How do you get a small protein to hold on to a surface where greasy side chains lie among charged ones? Covering hydrocarbon usually pays, but taking water away from a charge costs energy unless a partner replaces it. That was the problem posed by our target, an EthD domain-containing protein from Sordariomycetes, to a 78-residue minibinder. Nothing here was measured; every structure and outcome was predicted.

The target: MSFKVLIFGHRLPGVSPADFKQRYEAHMANLAEPMAGPHFPVSHTRRYIARPDGKNAAVVVGAQSDFDYDVLAEMAFEDQASYKKFAEILSTGENAQRILEDEARFFDRSRVRMVVLGDTEVTERKV

The starting binder, our first lead: QSALDAADDSPLGKGYSYRFQAETLIKIIKKSKPDKEGFPIPKNILDELKNPKTPENKKLYEEAKRLLEEKFPDYVEQ

Predicted starting complex, target first:
């Protein structure tokens, strides 16, 4: 059984999509992963919205306003207890300050949304 | 409704709440020295907190702002 959290993230005004990705990836590698150590999620994925012109989402169906977020990320844990341990580490005093200070350089913390995912189902192309 | 309650009580979700950010700012202001390169938090965090939606959050914002103005007066004038 797993516990998964979906994250909708937004870049700060004045941060390009390319810089947003670069800073988010550095945040994960240099801060979040070392800070959490063995309590880091089993996987942490970042799915960046494609913005070929540096501004507009490459929309297949819908309007630009439907895709105002810049990243759809997912954290997967073995169980809810594992998630809580990770969250406690990141929310502890000095750690929380370091996360806030780094995220404030690229990530619009006022607009972030997080939701617990239900069951995950996968259909793969058969060979 | 336990899944919705668990998400609302999430420690990580708390780390993005108004209350946590305002309380963390107060803590940083109290521990910081006013003698170098200004306040260590980027100004956009303060801007994101300047519109509290509850009386409790308004009290937190006013306390953080008061402490910041007292200890780092140059930061507020930007």

## Variant 1

What Y16D with I45Y did, basically, was reduce predicted binding. A binder loop traded a ring for a charge, while helix 3 gained a ring. Neither this variant nor the start could be placed reliably on the target, so contacts offered no explanation.

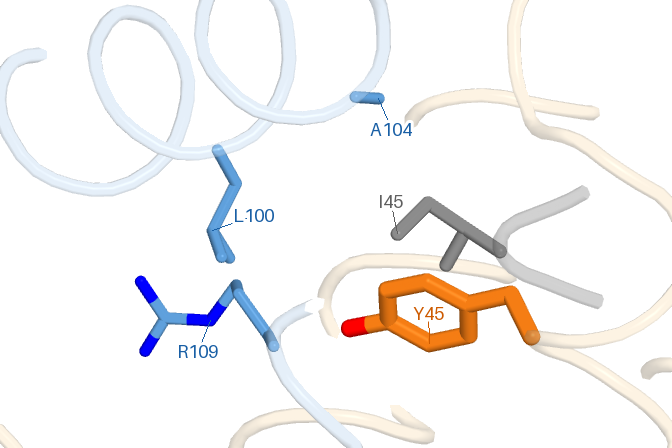
Binder mutation I45Y near target L100, A104 and R109, with the old side chain gray, the new one orange and target residues blue. Throughout, dashed lines are the polar contacts of just the one model drawn; the text follows the consensus of the predictions, so the two can differ.

## Variant 2

Here A7M, S10I and I41L lowered predicted binding. They added hydrocarbon to the binder's helix 1 and loop, and reshaped a side chain in helix 3. The docking stayed uncertain, and the start remained the current lead.

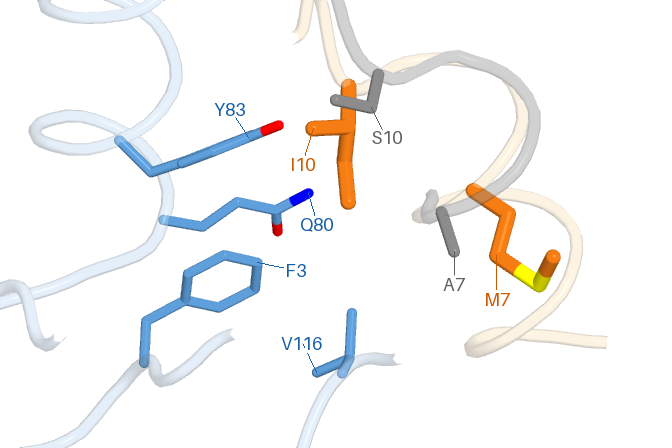
Binder mutations S10I and A7M with target F3, Q80, Y83 and V116.

## Variant 3

The modelled interaction between the target and the S10E, P11Q variant suffered. Removing proline may have loosened the binder's loop, but without a trustworthy complex that was only a guess.

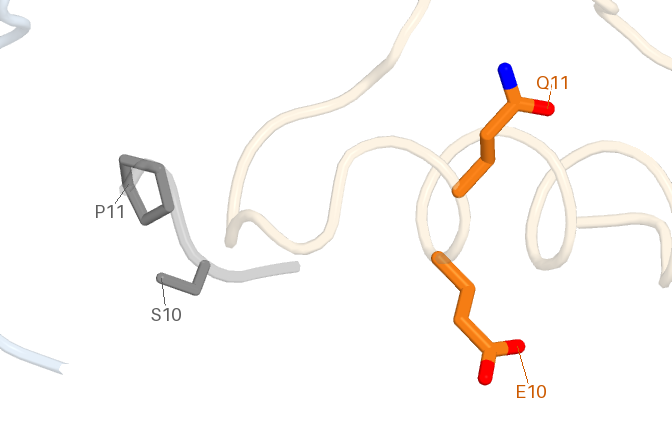
Binder mutations P11Q and S10E, with no target residue near enough to draw.

## Variant 4

Note that Q21Y with I45Y was expected to weaken the complex. Tyrosines in binder helices 2 and 3 left the placement unresolved. I45Y had now featured in two setbacks, though never alone.

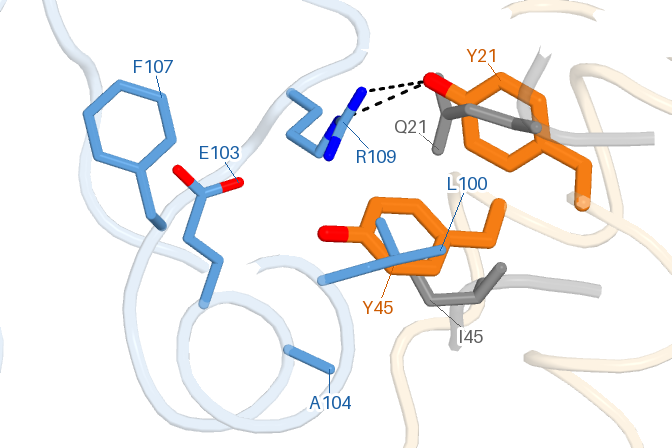
Binder mutations I45Y and Q21Y with target L100, E103, A104, F107 and R109.

## Variant 5

Under F20R and Q21T, predicted affinity moved upward, and a credible binding arrangement emerged. On binder helix 2, T21 rested against target L100, while R20 grazed target S91. Threonine's methyl group plausibly suited the leucine, and arginine a wetter edge. Both mutations entered the current lead.

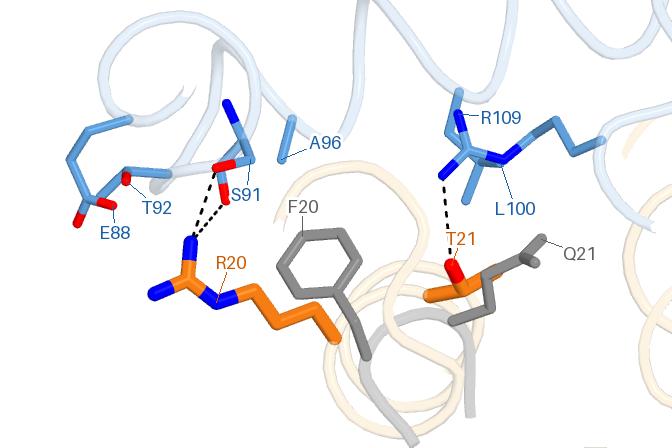
Binder mutations Q21T and F20R with target E88, S91, L100 and R109.

## Variant 6

Following K33E, P34V and E37D, predicted affinity decreased sharply against the current lead. None of these binder loop positions had held a lasting contact, yet the docking became unreliable again. Perhaps the proline had shaped the loop, or the charge reversal disturbed it.

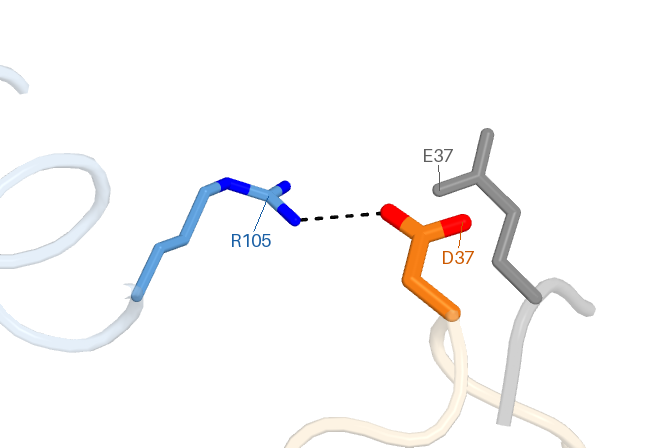
Binder mutation E37D with target R105.

## Variant 7

What L12F with G15L did was reduce predicted binding. In the binder's loop, L12 had leaned on target Y83; F12 also reached target M75, F86, A87, L90 and M114. Binder L15 kept glycine's backbone hydrogen bond to target R109 and added packing against S91 and A96.

So why the setback? Binder Q1 and A3 lost backbone hydrogen bonds to target R113 and S110, respectively, which may have outweighed the packing. The current lead stood.

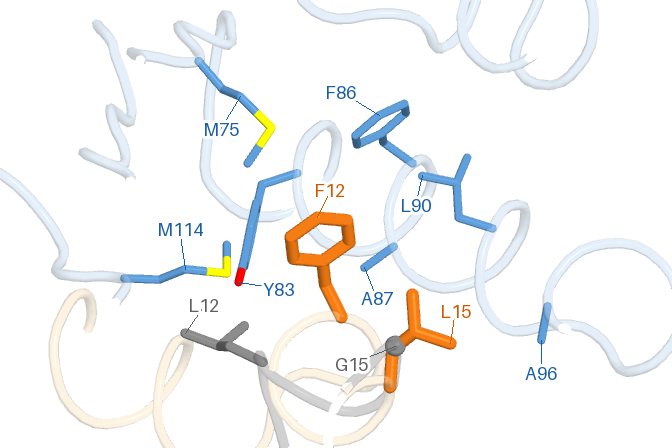
Binder mutations L12F and G15L with target M75, Y83, L90, A96 and M114.

## Variant 8

Here G15L, E37D and E48S raised predicted binding, and all were kept. Binder L15 covered target L90, S91 and A96, where glycine had no side chain to offer. In binder helix 3, E48 had hydrogen-bonded to the target's R109 backbone but sat near its negative D108; S48 merely brushed target S110. Added burial and relief from repulsion were both plausible causes, while binder D37 made no lasting contact.

Elsewhere, binder Y16 moved from target V112 to E103, and binder R20 settled against target S91.

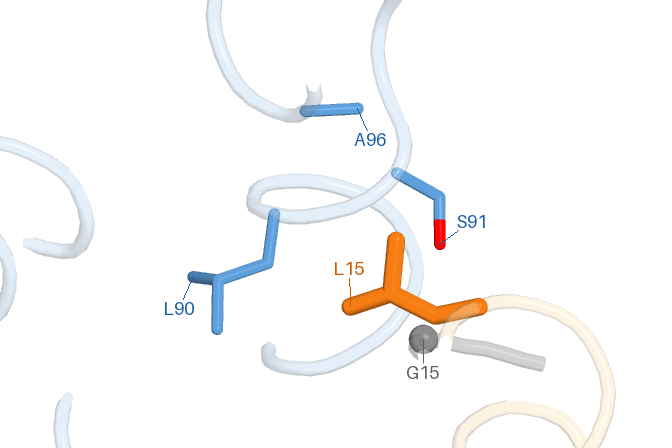
Binder mutation G15L with target L90, S91 and A96.

## Variant 9

The computed interaction between the target and the A3Y, T24V variant suffered. Binder A3 had made a backbone hydrogen bond with target S110 and lain against R111; the bulky tyrosine only skimmed target V112 and R113. On binder helix 2, V24 kept threonine's contacts with target Q97 and L100 and added A96, but binder R20 lost its packing on target S91. The losses apparently mattered more.

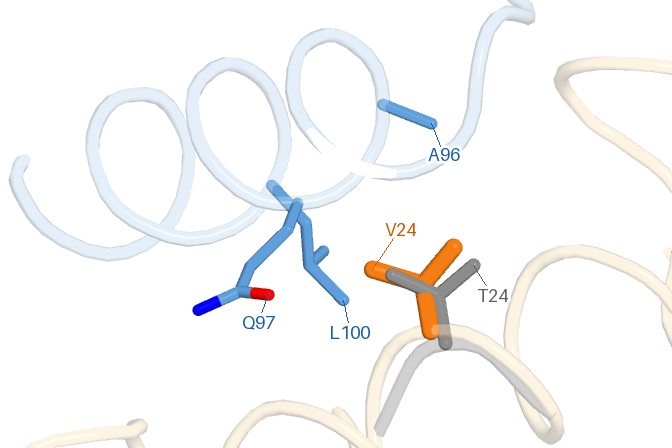
Binder mutation T24V with target A96, Q97 and L100.

## Variant 10

Note that L12F with P42V was expected to strengthen the complex, making this the current lead. Binder L12 had contacted target Y83 and M114. The larger ring gave up a backbone hydrogen bond to Y83 but also reached target M75, F86, A87 and L90, a hydrophobic patch well suited to phenylalanine. Position 42, in binder helix 3, made no stable contact either way.

Recall that F12 and L15 together had fared poorly in variant 7. Now D37, V42 and S48 accompanied them, so the rest of the binder seemed to matter.

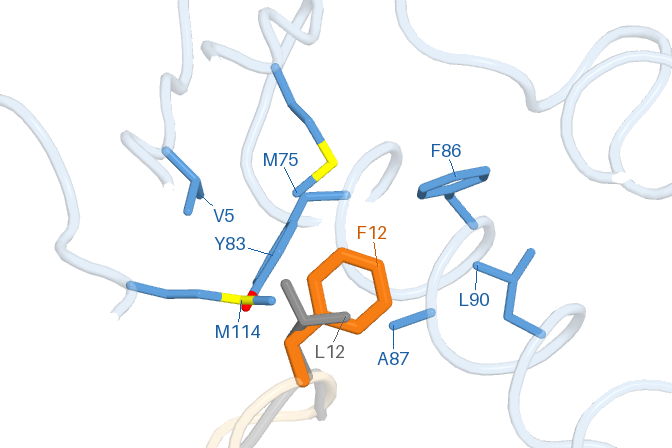
Binder mutation L12F with target M75, Y83, F86, A87, L90 and M114.

## Variant 11

Under F12L, R20F and T21Q, all returns to starting residues, predicted affinity moved downward. Binder L12 let go of target M75, F86 and L90. Binder Q21 still engaged target R109 but lost L100, while binder F20 found target A96. Poorer hydrophobic coverage seemed the likely cost.

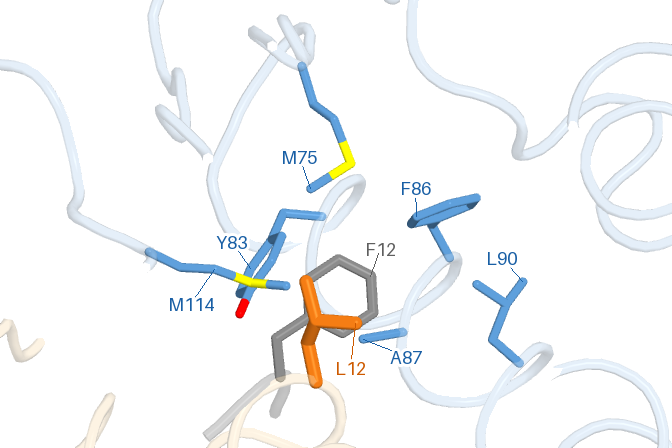
Binder mutation F12L with target M75, Y83, F86, A87, L90 and M114.

## Variant 12

Following A3S, E23K and K31E, predicted affinity increased over the current lead, and all three were carried forward. Binder A3 had by then drifted out of contact; S3 hydrogen-bonded to the target backbone at R109, S110 and V112, a natural job for a small polar residue, and lay against target R111.

On binder helix 2, E31 hydrogen-bonded to target Q97, which lysine had only grazed, while position 23 stayed out of contact. These bonds may have offset the packing lost by binder P11 and T21 on target Y83 and R109.

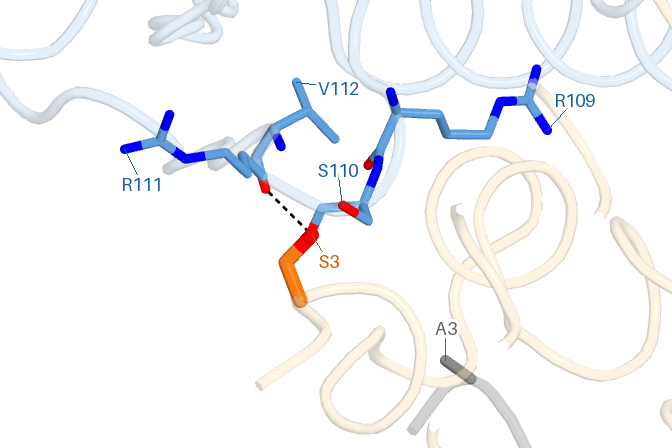
Binder mutation A3S with target R109, S110, R111 and V112.

## Variant 13

What S10N with P55E did was reduce predicted binding. Binder loop position 10 brushed target Y83 before and after, and position 55, in helix 4, never engaged. The effect may have been indirect: binder S3 lost its backbone pairing with target S110 and its packing on R111, although binder S3 and Y16 both picked up target V112.

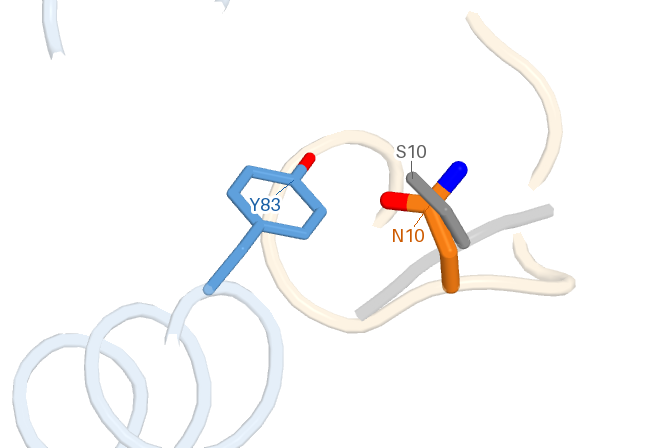
Binder mutation S10N with target Y83.

## Variant 14

Here Q1A, F12S, E31D and N44R lowered predicted binding. Binder S12 replaced the ring's broad packing with just a backbone hydrogen bond to target Y83. The binder's shorter D31 lost the bond to target Q97, and its R44 exchanged a bond to the target's A104 backbone for contact with target L12. Binder position 1 stayed marginal, and S3 lost hydrogen bonds.

New salt bridges from binder K14 and R20 to target E88 apparently could not compensate.

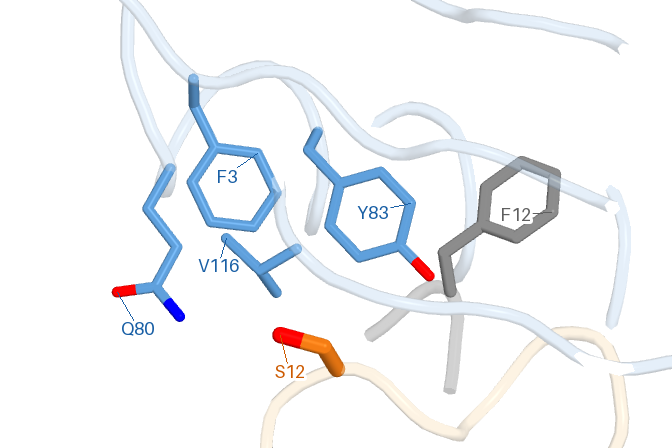
Binder mutation F12S with target F3, Q80, Y83 and V116.

## Variant 15

The modelled interaction between the target and the P11F, Y16D, I28M variant suffered badly. In the binder's loop, Y16 had hydrogen-bonded to target E103 and lain against E103, R109 and M114. Aspartate held none of these, plausibly being too short and repelled by the glutamate.

Binder F11 lost proline's contact with target K84, and M28, in helix 2, lost isoleucine's with target L100. The whole binder shifted, so no single mutation could take the blame.

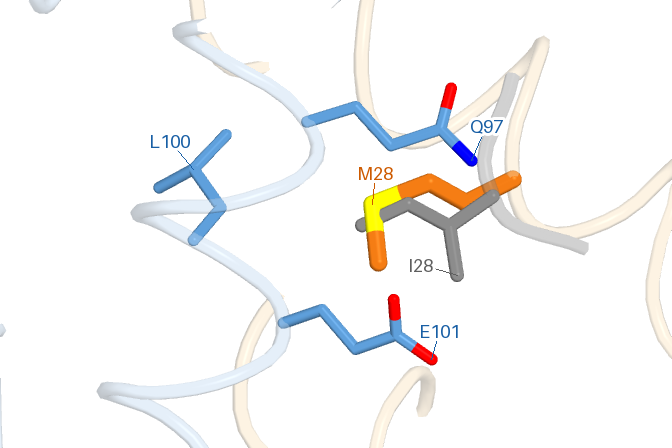
Binder mutation I28M with target Q97, L100 and E101.

## Variant 16

Note that S3E, S10N, R19K and P73K were expected to strengthen the complex, and they were kept. The contacts did not readily explain why. Binder E3 surrendered serine's hydrogen bonds and only skimmed target S110 and R113, while binder N10, K19 and K73 held no lasting contacts. Binder F12 slid from target M75 and F86 toward F3 and Q80, gaining a backbone hydrogen bond to target Y83. That resettling may have helped.

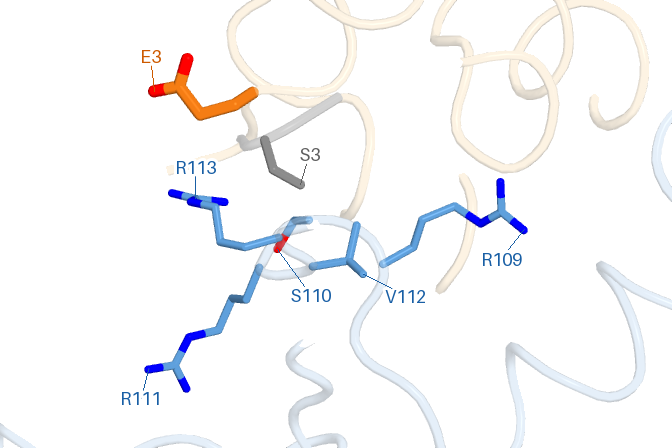
Binder mutation S3E with target R109, S110, R111, V112 and R113.

## The resulting design

Variant 16 was the best overall, with a confidently modelled interface and far better predicted binding than the start.

Its sequence: QSELDAADDNPFGKLYSYKRTAKTLIKIIKESKPDKDGFPIVKNILDSLKNPKTPENKKLYEEAKRLLEEKFKDYVEQ

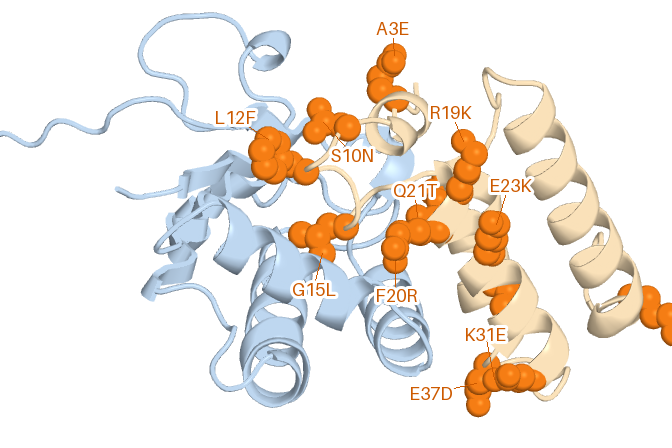
The final complex, with the target pale blue, the binder pale orange and side chains that differ from the start as orange spheres.

So what did this target want? In the binder's loop, the predictions favored large hydrophobic side chains: F12 against target Y83, L15 against target A87 and L90, and Y16 against target R109 and M114. Along the binder's helices, they favored branched T21, T24, I28 and I45 around target L100.

Around that core, the favored design offered polar partners: binder K14 and R20 for target E88, binder E31 for target Q97, binder N44 for the target's A104 backbone, and the binder's N-terminal backbone for target S110 and R113.

The predictions went against variants that shrank binder position 12, put aspartate at 16, put tyrosine at 3, 21 or 45, or replaced K33 and P34. They also leaned away from an acid at 48, beside target D108. Since mutations always came in groups, each preference remained an inference.